The target is an ACT domain-containing protein from Pedobacter, possibly just one domain of it.

Target sequence: MSRYITIISTIIESGSDTGLIALAAAGLQDISEWSIDLEDCDKVIRIVSAKDISNEFCEKLALFGIKASVMQIFDDRYHLM

Starting nanobody, numbered sequentially along the chain: QVQLQESGGGLVQPGGSLRLSCAASGSISSISSMGWYRQTPGNQRELVATIIGSGLTDYADSLKGRFTISRENAENTVYLQMNSLKPEDTAIYYCKYMKRLGRNRARAYWGQGTQVTVSS

This is the structural model for those sequences.
């Protein structure tokens, strides 16, 4: 089955941005898991999804006023066959 | 282990109302998110509404104003109030729970779905 891992850097200035990140992730059905490294200066978000949702997720964050950049996308379908 | 129980679906006439509920087993923290998606045969699931513990909500644009998502503060339950129902609202409605695992992680769980049928 398809499994994408998307690594995103963000500019997060407050704890309220974490709630908006959660709302953005909750609105995309293909996301099965996400995490954020709040200790990192880039506040890197890791998303696990069934489809490549990188553009959709970044668009959602932009609507919420959060700047984000896709750092990397892994397609690991070949590891799960 | 998280189990989700949807209820409130059924048959309703056009113009009618239904209230869906989704109860999660176990503990729901205030930072978890829950929401509703719907699916018709041959189509992808589409967002209906989501809510996070802070009370922020997101709706599909076409459903805004007719559908309202809410959460009881002391309960592991989320509600979807559906008003002015139309035949095109006929679908299986799924609850999705993004359970927070620790401070900064979340994982998705899906309910089994509840059928809503709008016809005369």
């Amino acid at each position: 089955m398809s499994r994408y891992i998307t690594i995103i850097s963000t500019i997060i200035e407050s704890g309220s941005d974490t709630g908006l990140i959660a709302l953005a992730a909750a609105g995309l059905q293909d996301i099965s898991e996400w995490s954020i490294d709040l200790e990192d200066c880039d506040k890197v978000i890791r998303i696990v999804s069934a489809k490549d949702i990188s553009n959709e997720f970044c668009e959602k964050l932009a609507l919420f006023g959060i700047k984000a950049s896709v750092m990397q996308i892994f397609d690991d379908r070949y590891h799960l066959m | 282990q998280v189990q989700l129980q949807e209820s409130g679906g059924g048959l309703v006439q056009p113009g009618g109302s239904l209230r869906l509920s989704c109860a999660a087993s176990g503990s729901i923290s205030s930072i978890s998110s829950m929401g509703w998606y719907r699916q018709t045969p041959g189509n992808q699931r589409e967002l209906v509404a989501t809510i996070i513990g802070s009370g922020l909500t997101d709706y599909a644009d076409s459903l805004k104003g007719r559908f309202t998502i809410s959460r009881e503060n002391a309960e592991n339950t989320v509600y979807l109030q559906m008003n002015s129902l139309k035949p095109e609202d006929t679908a299986i409605y799924y609850c999705k729970y993004m359970k927070r695992l620790g401070r900064n992680r979340a994982r998705a769980y899906w309910g089994q779905g509840t059928q809503v049928t709008v016809s005369s």

All structures and outcomes here are computed predictions, and none has been confirmed by experiment.

## Round 1

As far as binding the target goes, R100K+N104F is predicted to be beneficial, and it becomes the reference. In CDR3, F104 keeps the asparagine's main-chain hydrogen bond to target I36 and its contact with I36 and L38. A phenyl ring may suit those aliphatic neighbours, but the pair leaves the credit open, even though neither residue at 100 holds a steady contact.

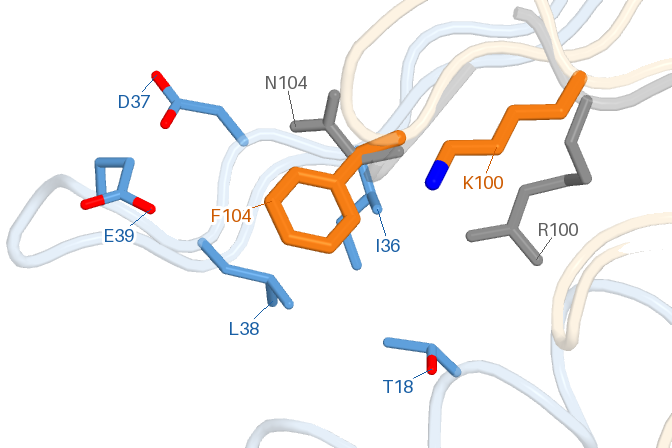
N104F and R100K near target I36 and L38, with old side chains gray, new ones orange and target residues blue. These views use one predicted model apiece and draw its polar contacts as dashes; the discussion ignores those that don't recur across predictions.

## Round 2

When T50L is introduced, the predicted complex is far weaker, so the reference stays. T50, in CDR2, rests against A26 on a target helix, and with leucine the nanobody cannot be placed reliably. The larger side chain may not fit among its present neighbours.

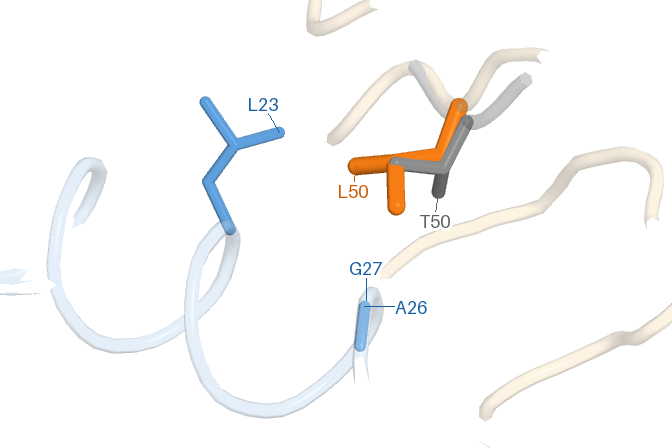
T50L beside target L23, A26 and G27.

## Round 3

Versus the reference, G55V+F104N is predicted to bind far worse and is dropped. No dependable complex emerges. Position 104 merely returns to its starting residue beside target I36 and L38, so suspicion falls on valine in CDR2. G55 has no steady target contact, but the loop may need a conformation that a branched residue resists.

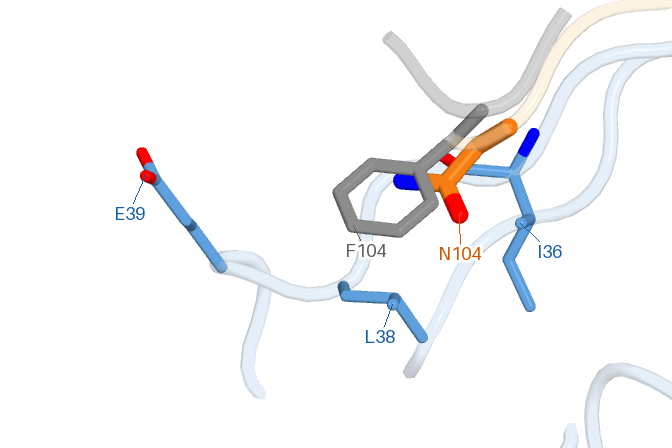
F104N beside target I36, L38 and E39.

## Round 4

The K100M variant is set against the reference, and its predicted binding is superior, so it takes over. This single CDR3 edit trades a positive charge for a flexible hydrophobic side chain. Neither residue touches the target consistently, so the contacts do not explain the gain.

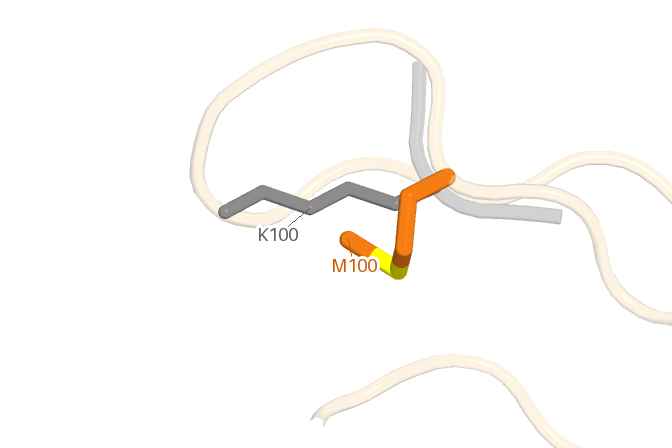
K100M, with no target residue close enough to draw.

## Round 5

For binding, I52Y+K96H is predicted to be strongly detrimental and is discarded. In the reference, I52 of CDR2 lies against target G19, A22 and L23, while K96 of CDR3 hydrogen-bonds to the backbone of target L28 and I31. The variant has no reliable placement. Tyrosine could crowd the helix, or histidine could fall short of the carbonyls that lysine reaches.

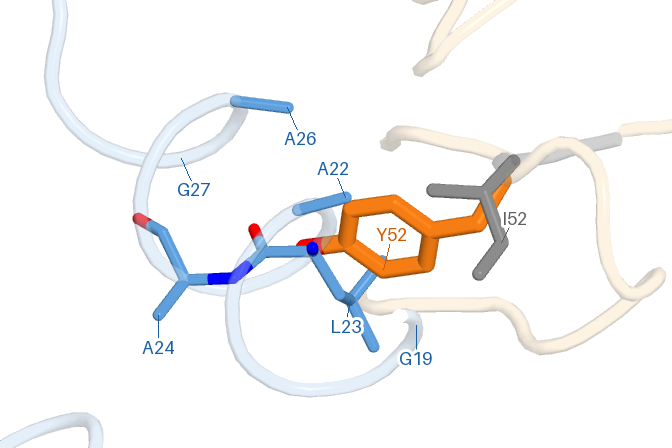
I52Y laid onto the earlier design's pose, near target G19, A22 and L23.

## Round 6

With S33D+R105Q, the modelled complex is much weaker, and the reference holds. S33 in CDR1 grazes target A26, and R105 in CDR3 lies along target S35 and forms a salt bridge with E33. The variant's position is too uncertain to read, but an acid beside a nonpolar helix face and the loss of an ion pair are both plausible costs.

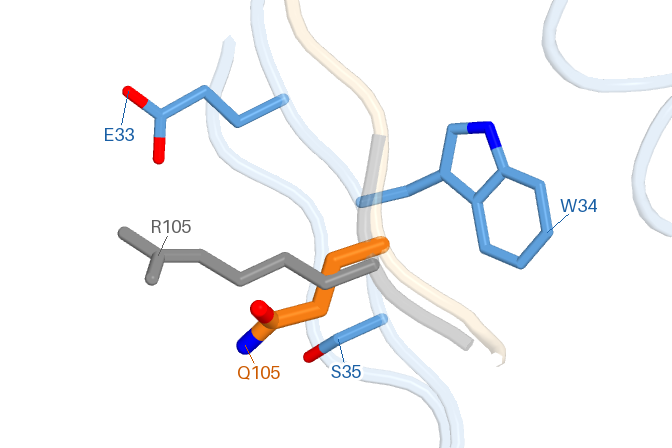
R105Q beside target E33, W34 and S35.

## Round 7

Versus the reference, R103E+F104N is predicted to bind better and is carried forward. N104 keeps the main-chain pairing with target I36 and adds a side-chain hydrogen bond to that backbone, while giving up L38. Binder K96 gains the backbone of target Q29, and binder Q44 loses its bond to target K51. Neither residue at 103 makes steady contact, so any effect of the charge reversal is probably indirect. Evidently 104 need not be aromatic.

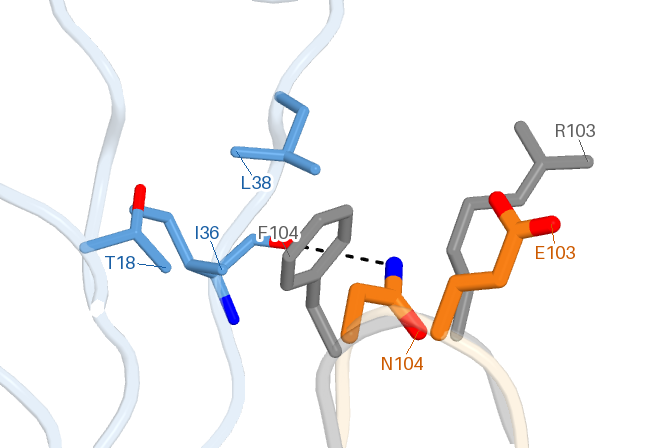
F104N and R103E near target T18, I36 and L38.

## Round 8

Set against the reference, R107G+A108N shows far inferior predicted binding and is rejected. Glycine removes the salt bridge from binder R107 to target E33, while N108 retains the main-chain bond to target S32. Binder K96 and N104 also lose side-chain bonds to target Q29 and I36. The missing ion pair and a floppier CDR3 could explain this, though the asparagine may contribute.

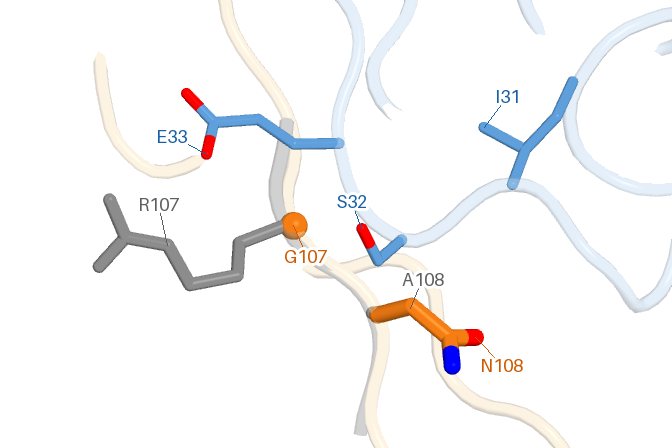
R107G and A108N beside target I31, S32 and E33.

## Round 9

As far as binding goes, N104T+A106Q is predicted to be about neutral, so the reference is unchanged. T104 preserves the hydrogen bonds to target I36 and also reaches L38. Q106 keeps alanine's main-chain pairing with target W34 and adds a hydrogen bond to it. Binder M98 gains target A26, but K96 lets go of the target backbone at Q29 and I31, so gains and losses may cancel.

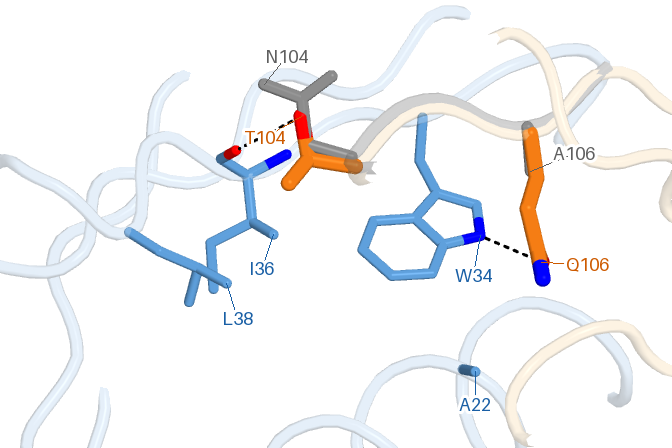
N104T and A106Q near target W34, I36 and L38.

## Round 10

When I31R+S33A+G55D+N104Y is introduced, the predicted complex is weaker, and the edits are dropped. In CDR1, R31 loses the isoleucine's light contact with target T18, G19, A22 and W34, while A33 brushes target A26 as serine did. D55, like the glycine, makes no steady contact. Y104 reaches target L38 but gives up the side-chain bond to I36. Arginine seems a poor match for that largely nonpolar patch, though no single edit can be blamed.

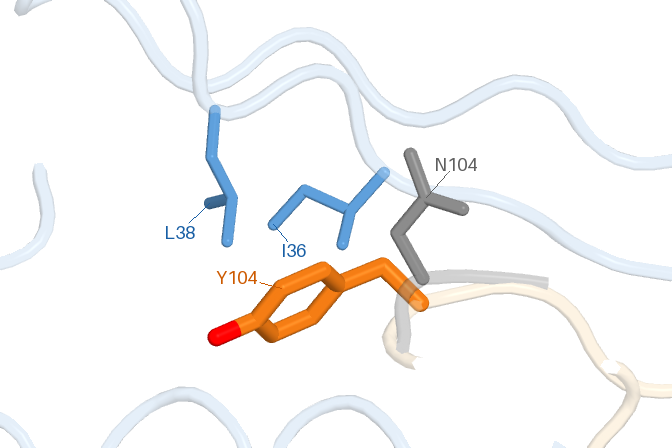
N104Y beside target I36 and L38.

## Round 11

Versus the reference, S33P is predicted to bind worse and is not kept. Proline turns a glancing contact with target A26 into packing against A22 and A26, and binder I31 and M98 gain target G19 and A25. However, binder I52 loses target A22, and K96 exchanges its bonds to target Q29 and I31 for one to A26. The ring appears to shift the fit at its neighbours' expense.

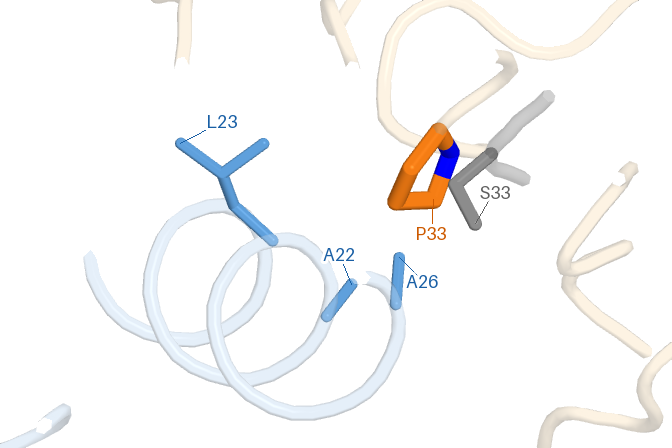
S33P beside target A22, L23 and A26.

## Round 12

The S33P+T50L+I52L+N104T variant is compared with the reference, and its predicted binding is superior, making it the new reference. P33 now covers target A22, L23 and A26, L50 adds L23 to the threonine's A26 contact, and L52 retains only G19. Binder L56 also meets L23, while K96 shifts as it did with proline alone. T104 trades the side-chain bond to target I36 for contact with L38.

S33P and T50L each lost when tried singly, so context matters. One reading is that leucine at 52 vacates space on the helix that P33 and L50 then fill, but no variant isolates that effect.

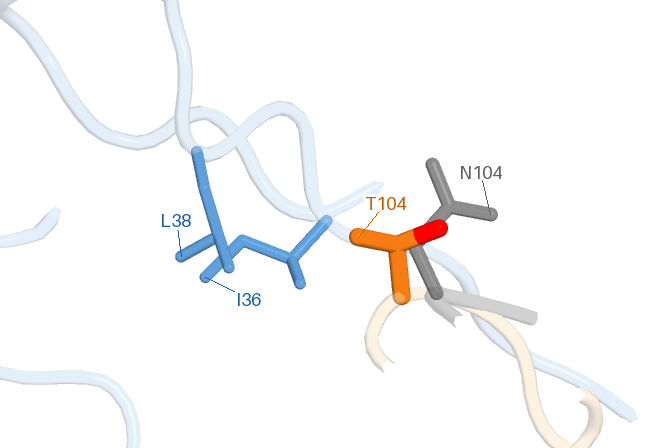
N104T beside target I36 and L38.

## Round 13

For target binding, G55D+A106Q is predicted to be detrimental and is set aside. D55 again has no steady contact. Q106 adds its hydrogen bond to target W34, and binder R105 gains a salt bridge with target E33. Meanwhile binder M98 loses target A25 and W34, and binder I31 loses G19. The new polar contacts may not repay that lost packing.

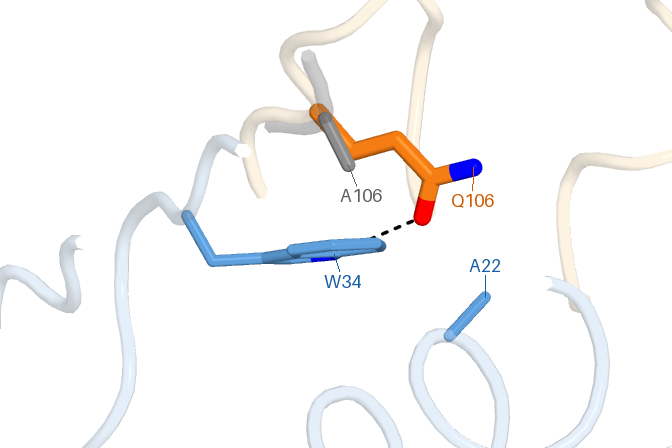
A106Q near target A22 and W34.

## Round 14

With P33G+L56F+T104K+A106G, the modelled complex is far weaker, so the reference remains. There is no trustworthy placement to inspect. The edits remove the proline from the target helix, enlarge a side chain against target L23, put a charge beside target I36 and L38, and loosen the main chain paired with W34. Any of these could be responsible.

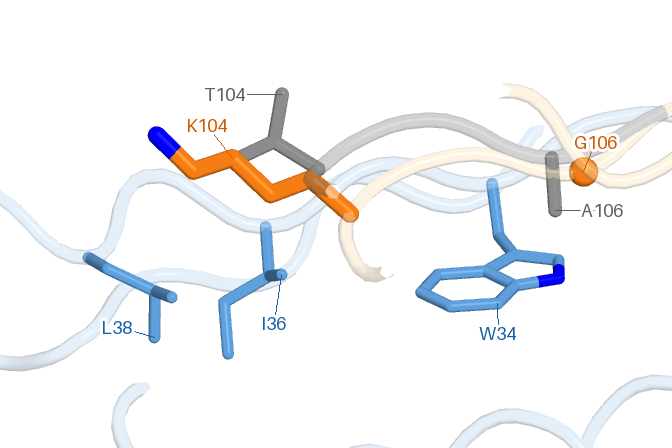
T104K and A106G near target W34, I36 and L38.

## Round 15

Versus the reference, I51K+A106Q is predicted to bind about equally well and is not adopted. Position 51 in CDR2 has no steady contact before or after. Q106 again hydrogen-bonds to target W34, and binder R105 pairs with target E33, but M98 and M100 both lose W34. Glutamine seems to compete with the methionines for the tryptophan, and none of the variants carrying it has come out ahead.

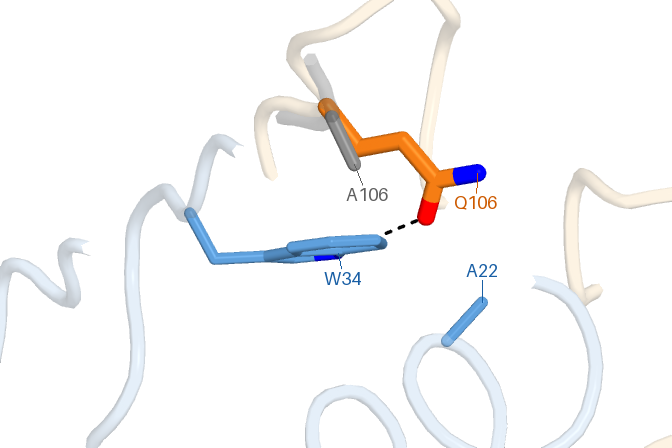
A106Q near target A22 and W34.

## Round 16

Set against the reference, S29D+G55D shows essentially indistinguishable predicted binding, and the reference stands. Neither CDR1 position 29 nor CDR2 position 55 engages the target steadily, before or after. Binder I31 and D58 lose target G19 and L23 at little apparent cost. Aspartate is tolerated at 55 here, so it is a doubtful sole culprit for the earlier losses.

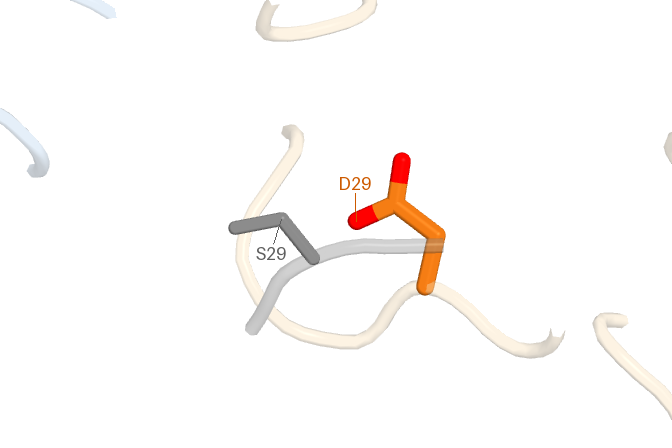
S29D, with no target residue close enough to draw.

## Round 17

As far as binding goes, M98Y+R107Y is predicted to be highly detrimental and is discarded. Y98 keeps the methionine's contacts with target A25, A26 and W34 and adds hydrogen bonds to the backbone of target A25 and I31. Y107 lies against target E33, which the arginine only skimmed, and binder K96 loses its packing against A26. These contacts do not explain so large a loss, though a rigid ring at 98 might strain the fit.

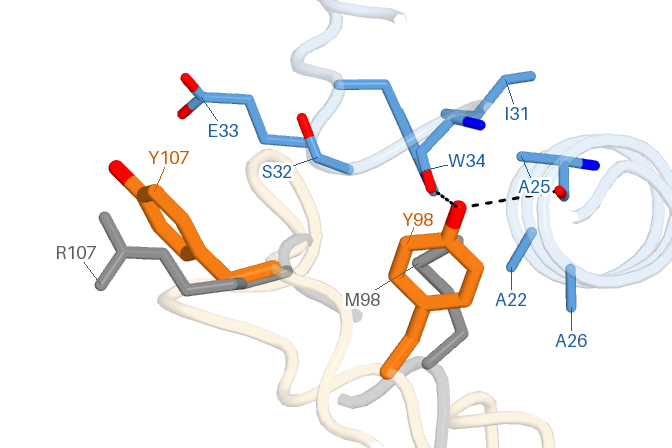
M98Y and R107Y near target A25, A26, I31, E33 and W34.

## Round 18

When P33L+M98Q+M100I+E103I is introduced, the predicted complex is much weaker, and nothing is carried forward. The variant has no dependable binding position. In the reference, P33 sits on the target helix, M98 spans target A25, A26 and W34, M100 touches W34, and E103 grazes T18 and L38. Extra bulk at 33 or a polar amide at 98 could upset this hydrophobic contact, but the edits cannot be separated.

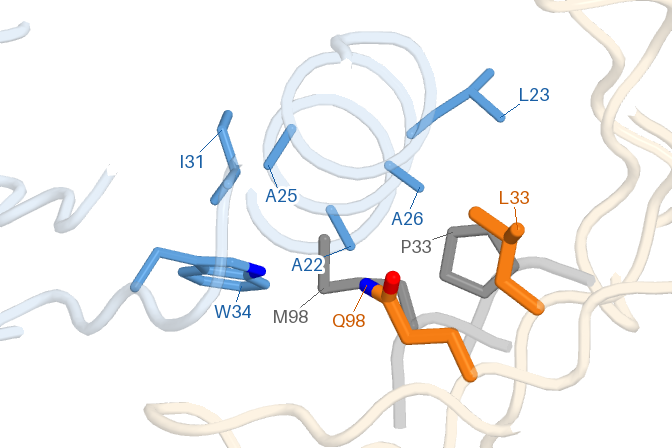
P33L and M98Q near target A22, L23, A25, A26 and W34.

## Round 19

Versus the reference, L50E+L52R+D58T+R107I is predicted to bind far worse and is rejected. Again the nanobody cannot be placed reliably. Charges replace the leucines facing target G19, L23 and A26, and threonine removes the salt bridge from binder D58 to target K60. R107 had only slight contact with target S32 and E33, so the CDR2 edits are the likelier cause.

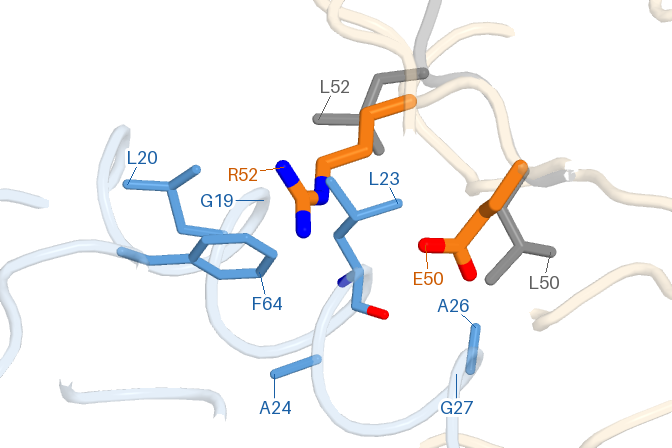
L50E and L52R laid onto the earlier design's pose, near target G19, L23 and A26.

## What the target wants

The best design is the round 12 variant, which differs from the start by S33P+T50L+I52L+R100M+R103E+N104T. It is predicted to bind far better than the starting nanobody, with a confidently modelled interface.

Final sequence: QVQLQESGGGLVQPGGSLRLSCAASGSISSISPMGWYRQTPGNQRELVALILGSGLTDYADSLKGRFTISRENAENTVYLQMNSLKPEDTAIYYCKYMKMLGETRARAYWGQGTQVTVSS

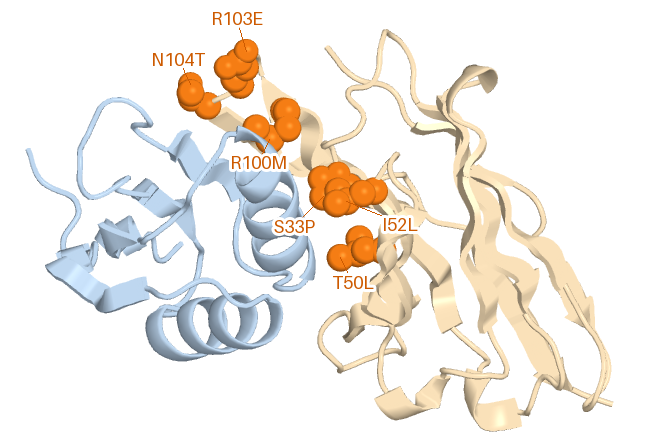
The final complex, with the target pale blue, the binder pale orange and side chains that differ from the start as orange spheres.

The predictions favor closely fitted nonpolar side chains over the target helix at G19, A22, L23 and A26. Binder I31, P33, L50, L52 and L56 supply these, and 33, 50 and 52 are best considered together. Binder M98 bridges the helix and target W34, with M100 also against the tryptophan.

They also favor keeping the CDR3 main chain paired with the target strand, binder 104 with I36, 106 with W34 and 108 with S32. Position 104 accepts several side chains, with threonine in the best design, while alanine suffices at 106 and 108. The polar anchors are binder Y37 and K96 on the target backbone around A26 and L28, R45 at target Q29, where W110 also rests, and D58 opposite target K60.

Variants that put charges or aromatic rings against the helix, introduce glycine along the paired stretch of CDR3, or replace R105 or R107 all fare worse in the predictions, although each carries other edits too. Extra hydrogen bonds alone bring no predicted reward when they displace the packing around them.